Side-chain swaps in a minibinder against a Halomarina NAD-binding protein

The target was an NAD-binding protein from an unclassified Halomarina, possibly just one domain of it.

Target sequence: MRVQGSTKAPSLAGRSGANYSHDMTVLIIGDDAINRALAGRLDRCGHRTVLVGTDADAIEAARAAGLTAHRLDVTDAEALRSASLDDVATAIVSTDADSVNLLAAQTLVKYVDRVVVRINDPRNEAAFEGLNVDRVCTTTTLADALAETVERPVAR

Starting binder sequence: SLEERYERSFRLALRLLFEAFKEKFEEVYNNPDSTPEEKEKLEEEFLKEMELFEENFDETFEREAEKQ

The two are predicted to dock like this:
């Protein structure tokens, strides 16, 4: 049965008692290792960081690492619309599926001042030109970083 | 040109939007227990997302056109 009661987004409030040096929340849509590492880095920098994703094991791993993380069907645009986004200054839409990222980003641009979108396939980058978003292509970024490694002198 | 970028961007975005819904459509339409109400709700959801996409797209390209 695919039709369940509506998925209600969890509260996106940060951790109780945490001392944040930034007042607004950074919302990360995506639960893979890149996103968990990103969330950890931003949290250590004093951001109130909230990670959401669909994989329960990934969310539990993030929570065990001390991150604020919630399970949410990120393909459910109504769940995103129902989320409490008032405190979100930046949303990073960063799943491994460009189609899901387009869907989520188009919803979030109505509510969040700054939306950053991960693009996994550079052939899809033009699709995001119709949204007011910042774009980061993982494939191009990784290729650039690896190419730089080859260009560095080697002490051999 | 801006018009050529608009057309390419629009077509690619429509494909991605459909891809986001593809699995949902397949599950609903291939499940013999799916009701007409469930099918109608998914279609309405898709059309709502199409409308939102068109609004965002027109707004953005109108802004880009003003920069020229």
């Amino acid at each position: 049965m695919r039709v369940q009661g509506s998925t209600k987004a969890p509260s996106l409030a940060g951790r109780s008692g945490a001392n944040y040096s930034h007042d607004m929340t950074v919302l990360i849509i995506g639960d893979d290792a890149i996103n968990r590492a990103l969330a950890g880095r931003l949290d250590r920098c004093g951001h109130r960081t909230v990670l959401v994703g669909t994989d329960a094991d990934a969310i539990e791993a993030a929570r065990a690492a001390g991150l604020t993380a919630h399970r949410l069907d990120v393909t459910d645009a109504e769940a995103l619309r129902s989320a409490s986004l008032d405190d979100v200054a930046t949303a990073i839409v960063s799943t491994d599926a460009d189609s899901v990222n387009l869907l989520a980003a188009q919803t979030l641009v109505k509510y969040v001042d700054r939306v950053v979108v991960r693009i996994n396939d550079p052939r899809n980058e033009a699709a995001f030109e119709g949204l007011n978003v910042d774009r980061v292509c993982t494939t191009t970024t990784l290729a650039d970083a690896l190419a730089e490694t080859v260009e560095r002198p080697v002490a051999r | 040109s801006l018009e050529e970028r608009y057309e390419r961007s629009f077509r690619l975005a429509l494909r991605l939007l459909f891809e986001a819904f593809k699995e949902k459509f397949e599950e609903v339409y291939n499940n013999p227990d799916s009701t007409p109400e469930e099918k109608e709700k998914l279609e309405e959801e898709f059309l709502k997302e199409m409308e939102l996409f068109e609004e965002n797209f027109d707004e953005t390209f109108e802004r880009e056109a003003e920069k020229q």

Nothing was measured at the bench: all structures and effects on binding were predicted by a model.

1. Predicted affinity after L16F stood far below that of the baseline, which was the starting binder. L16, in the binder's first helix, had nestled against target S99, L102, N124 and F128. Phenylalanine reached target D98 and A127 but lost F128, and binder A20 came away from target S99. The rigid ring probably fitted this site less well than leucine, and the swap was dropped.

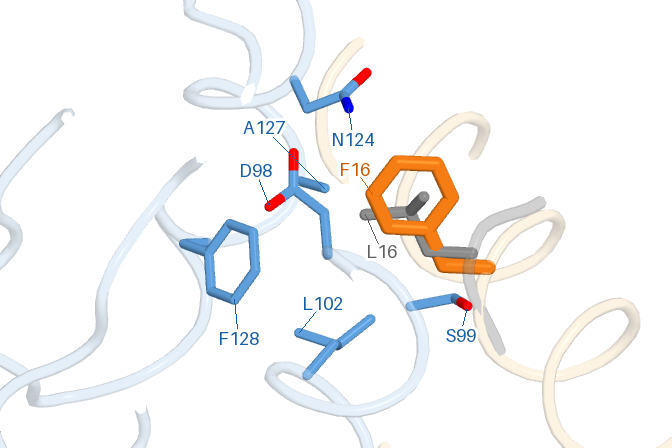
L16F beside target S99, L102, N124 and F128, with the old side chain gray, the new one orange and target residues blue. Each close-up shows one of several predicted models, with close polar atoms joined by dashes; a bond that most other predictions lack is treated as absent in the text.

2. Modelled binding under R63H was preserved. R63, late in the binder's second helix, had only grazed target N132, and histidine made no lasting contact. The salt bridge from binder E49 to target R81 also disappeared, at no evident cost. Position 63 seemed peripheral, and the baseline stayed.

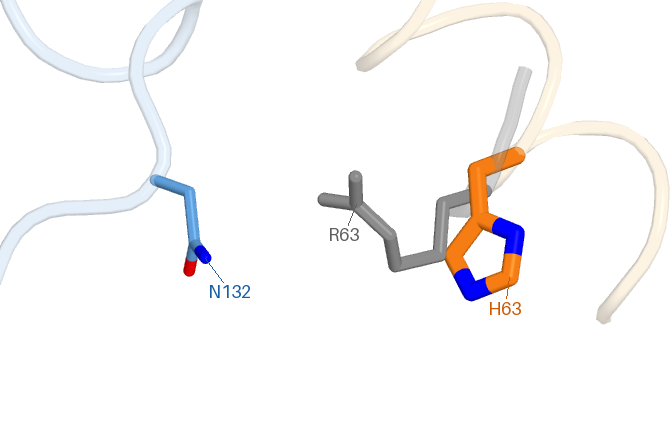
R63H with target N132.

3. With N56Q, the binder was predicted to hold the target about as tightly as the baseline did. N56, in the second helix, had hydrogen-bonded to target K110 and the backbone of Q106 while resting on L131. The longer glutamine kept only L131, and binder F53 gained contact with target L102. Those hydrogen bonds appeared dispensable, but the swap offered no gain and was not kept.

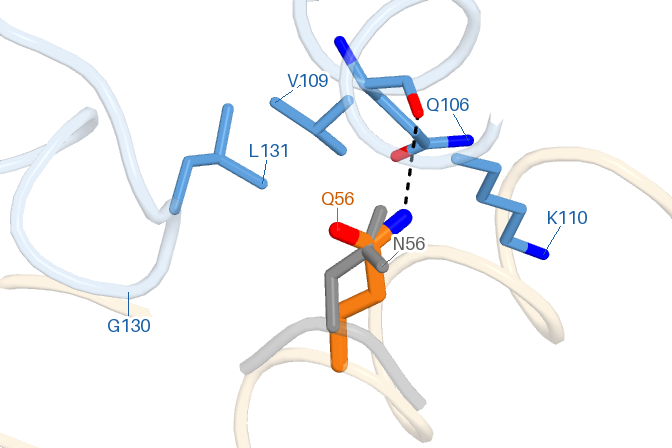
N56Q among target Q106, K110 and L131.

4. Computed affinity after V28T was level with the baseline's. Neither side chain at this first-helix position engaged the target consistently. Threonine has nearly the shape of valine, with a hydroxyl replacing one methyl, and that added polarity seemed harmless. The baseline kept V28.

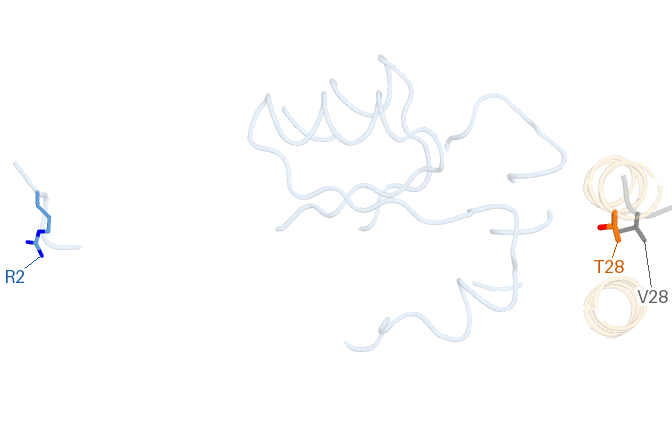
V28T with target R2.

5. Predicted binding under E38L was essentially unchanged. Binder position 38, early in the second helix, had no persistent target contact as either glutamate or leucine. A greasy side chain generally helps only when it has something to bury itself against, so the target probably had nothing to offer it here. The swap was not adopted.

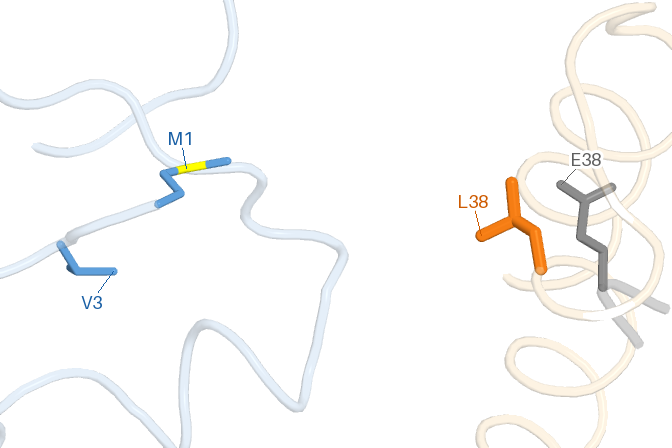
E38L with target M1 and V3.

6. The A13E variant was predicted to bind far more loosely than the baseline. The methyl of binder A13, in the first helix, had sat against target A127. With glutamate, the model could not place the binder reliably, so no new contacts could be read. A long, charged side chain was probably hard to accommodate so close to the target. Alanine stayed.

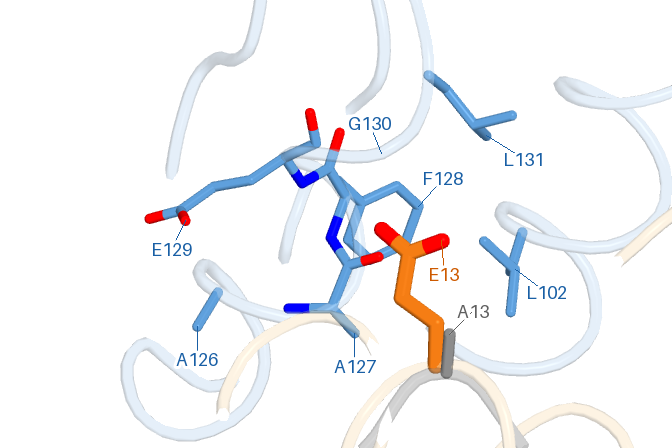
A13E overlaid on the baseline pose, near target L102 and A126 through L131.

7. Expected affinity after E49F matched that of the baseline. E49, in the binder's second helix, had formed a salt bridge with target R81, hydrogen-bonded to Q106 and touched L103. Phenylalanine instead lay against target A77, L103 and Q106, while binder N56 gained a hydrogen bond to Q106. Nonpolar contact may have made up for the lost polar bonds, an even trade that was not carried forward.

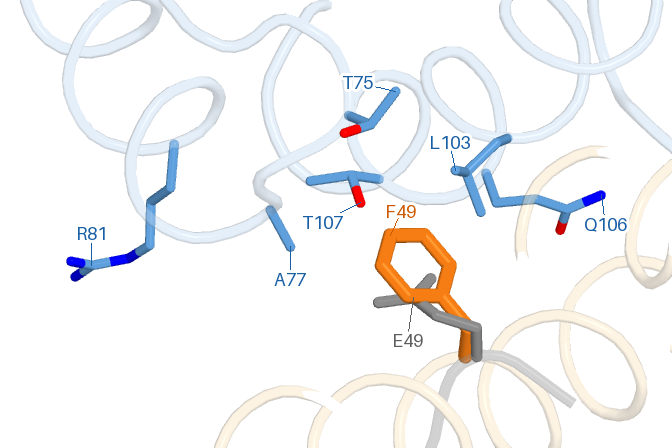
E49F among target A77, R81, L103 and Q106.

8. Modelled binding under V28D was severely impaired. Binder V28 had no regular partner on the target, yet aspartate left the model without a trustworthy arrangement of the complex. The contacts did not explain this. Since threonine had been tolerated, aspartate's charge or its poor helix-forming tendency may have unsettled the binder itself. The swap was discarded.

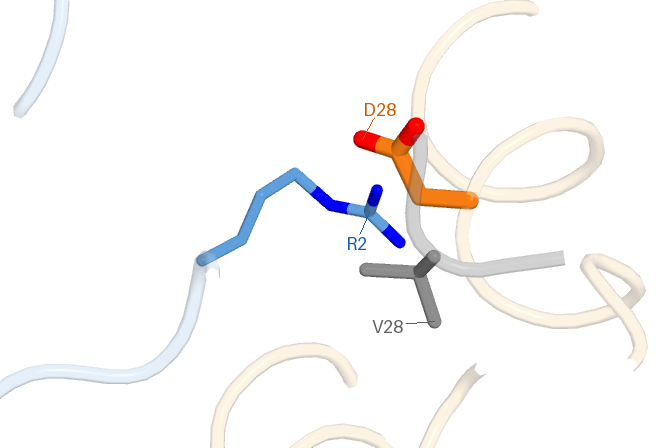
V28D overlaid on the baseline pose, with target R2.

9. With V28M, the binder was expected to grip the target much as the baseline did. Methionine, though longer than valine, likewise found no stable contact with the target. Extra length in an uncharged side chain appeared acceptable at this binder position, and the baseline was unchanged.

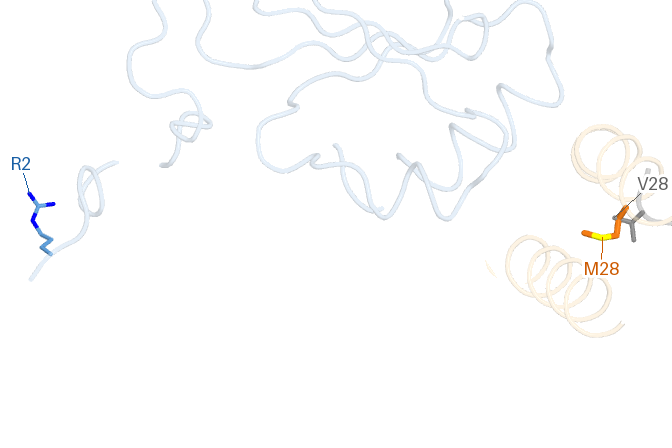
V28M with target R2.

10. Predicted affinity after A13K fell far below the baseline's. Where binder A13 had met target A127, lysine gave no dependable model of the complex. Opposite charges had now fared alike, which suggested that bulk, or burial of any charge, mattered more than the sign. Alanine was again retained.

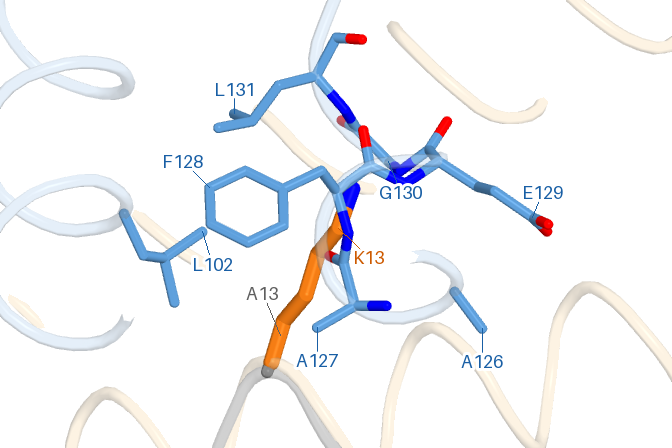
A13K overlaid on the baseline pose, near target L102 and A126 through L131.

11. Computed binding under V28A was maintained. Alanine, like valine, stayed clear of the target. Binder position 28 had thus accepted small, long and mildly polar side chains, all uncharged, so the trouble with aspartate was unlikely to be simple loss of valine's bulk. The baseline stood.

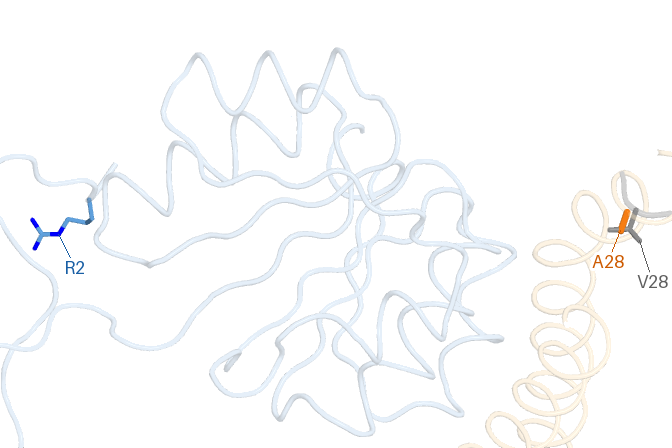
V28A with target R2.

12. The L16P variant was predicted to bind much more weakly than the baseline. Binder L16 had contacted target S99, L102, N124 and F128, whereas proline yielded no credible docked structure. Proline lacks the backbone NH needed in mid-helix, so it probably distorted the first helix as well as removing leucine's packing. L16 remained.

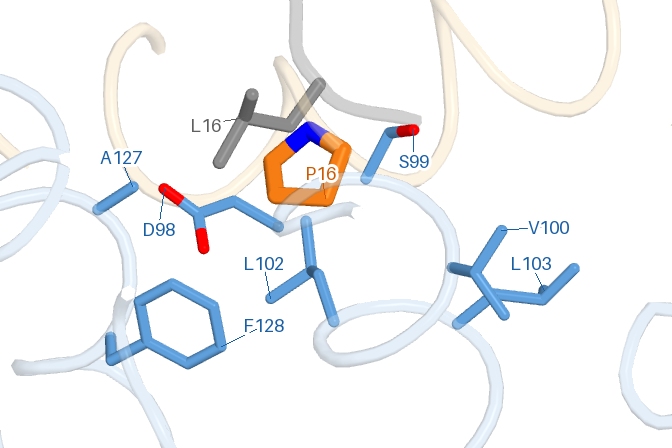
L16P overlaid on the baseline pose, near target S99, L102, L103 and F128.

13. Modelled affinity after F57V rose above that of the baseline. Both side chains, in the binder's second helix, rested against target G130. With valine, binder S9 gained hydrogen bonds to the backbone of target A127 and G130, and binder E45 no longer sat near the like-charged target D76. Binder A13 lost its packing with target A127, and binder N56 its bond to the target Q106 backbone. Removing the ring may have let the binder settle better around G130. This variant became the baseline.

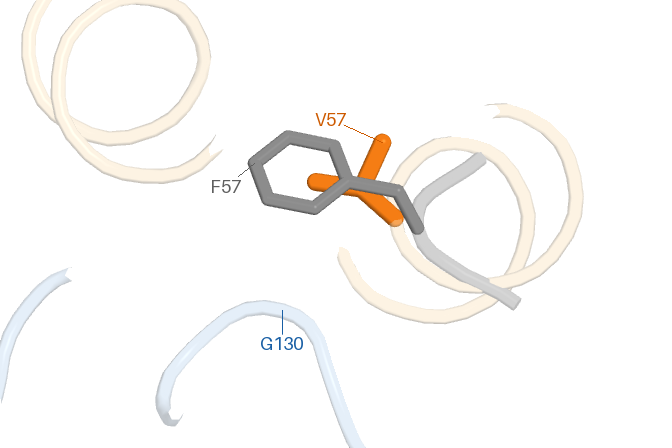
F57V with target G130.

14. Predicted binding under E19H was impaired relative to the new baseline. E19, in the binder's first helix, had leaned on target S99, and histidine did not. Binder S9 lost its recently gained bonds, binder L12 left target A126, and binder E45 again approached target D76. Glutamate may have helped to seat the first helix, and it was retained.

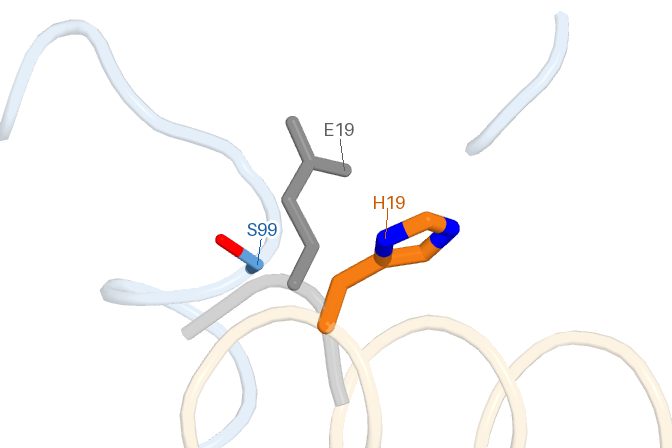
E19H with target S99.

15. With L14E, the binder was computed to hold the target as well as the baseline did. Neither residue at this first-helix position engaged the target, although a backbone hydrogen bond appeared between binder V57 and target G130. Glutamate was probably tolerated here, unlike at neighboring position 13, because one step along a helix turns a side chain by about 100 degrees. The swap was not kept.

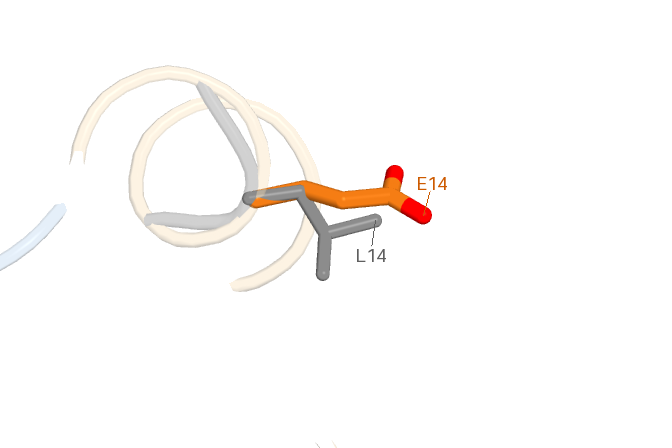
L14E, with no target residue close enough to be drawn.

16. Expected affinity after N56K lay far below the baseline's. Binder N56 had hydrogen-bonded to target K110 and touched L131, and lysine kept only L131. The binder shifted on the target, and its S9 lost the bonds to target A127 and G130. Glutamine had given up the K110 bond without harm, so repulsion between the new lysine and K110 was the likelier cause. N56 stayed.

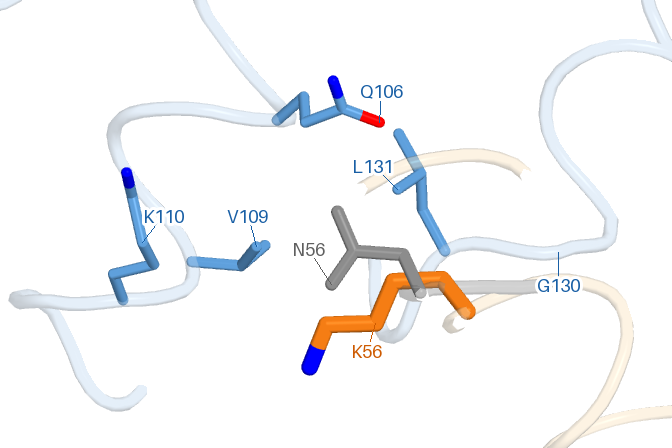
N56K among target Q106, K110 and L131.

17. Modelled binding under A13G was improved. In this baseline, binder A13 only brushed target L102 and A127, and glycine did the same. Binder V57 gained a backbone hydrogen bond with target G130, but L14E had produced that too without benefit, so the contacts did not fully explain the gain. Together with the glutamate and lysine results, it suggested a tight spot where even a methyl was in the way. F57V+A13G became the baseline.

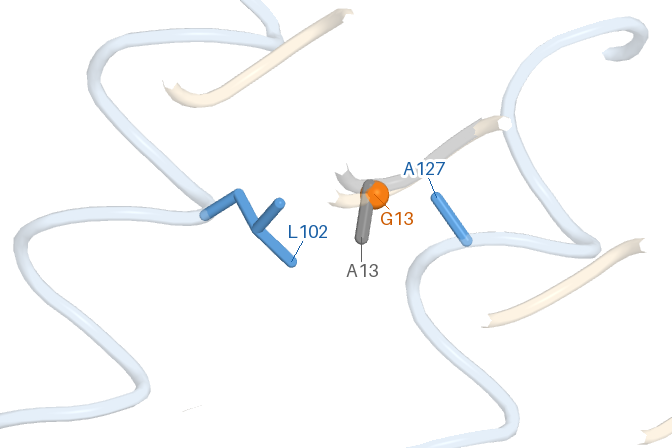
A13G with target L102 and A127.

18. The A20L variant was predicted to bind about as firmly as this baseline. Binder A20, in the first helix, had touched target S99 and L103. Leucine kept both and added V100, but binder F21 lost its contact with L103. The gain and loss may have cancelled, and alanine was kept.

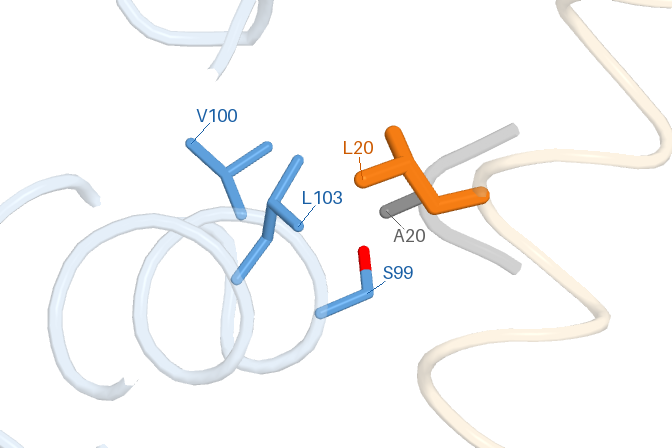
A20L among target S99, V100 and L103.

19. Computed affinity after N56M was on a par with the baseline's. Methionine gave up the hydrogen bond to target K110 and instead lay along target Q106, V109, K110 and L131. Binder S9 lost its bonds to target A127 and G130, so their loss alone probably did not explain the E19H or N56K results. Methionine's tolerance also pointed to charge, rather than length, as lysine's problem. The swap was not adopted.

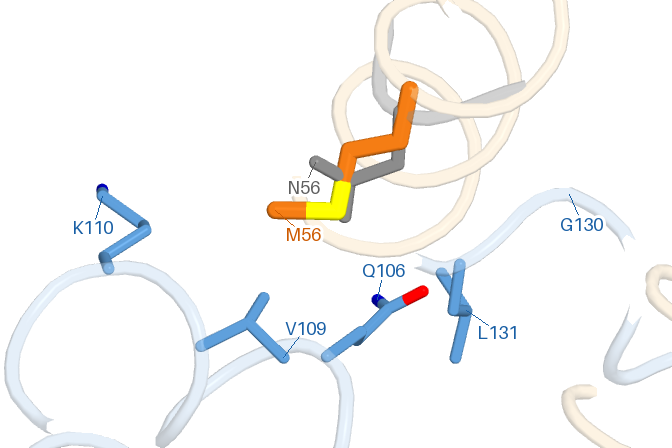
N56M among target Q106, V109, K110 and L131.

The best design overall was F57V+A13G. It was predicted to bind far better than the starting binder, with a confidently modelled interface.

Final binder sequence: SLEERYERSFRLGLRLLFEAFKEKFEEVYNNPDSTPEEKEKLEEEFLKEMELFEENVDETFEREAEKQ

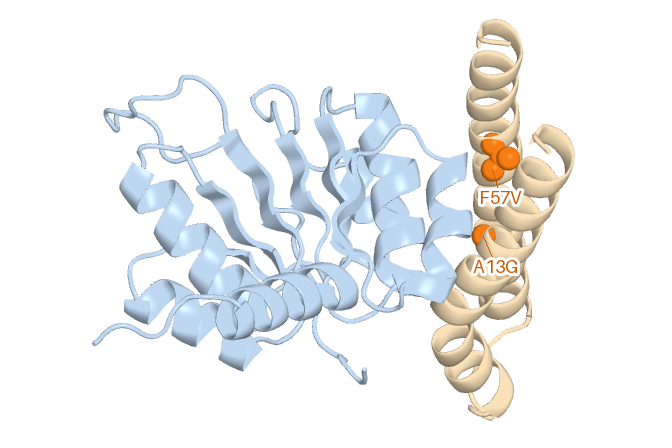
The final complex, with the target pale blue, the binder pale orange and the positions that differ from the start shown as orange spheres.

The predictions favored a binder with nonpolar side chains over target S99, L102 and L103, supplied by binder L16, L17, A20, F21 and F53. Position 16 did best as leucine, while position 20 accepted alanine or leucine. Beside target A127 and G130, smaller residues were preferred: glycine at binder position 13 and valine at 57. There, binder S9, V57 and T60 hydrogen-bonded to the target backbone.

Polar contacts completed the modelled interface, with binder R5 meeting target E129, binder K24 meeting T75, and binder E49 meeting R81 and Q106. R5 and K24 were never varied, and E49 could give way to phenylalanine. Binder position 56, beside target K110 and L131, suited an uncharged side chain, polar or not, and position 19 did better as glutamate than as histidine.

The predictions argued against long, charged residues at binder position 13, phenylalanine or proline at 16, lysine at 56, and aspartate at 28, even though that position lay outside the interface.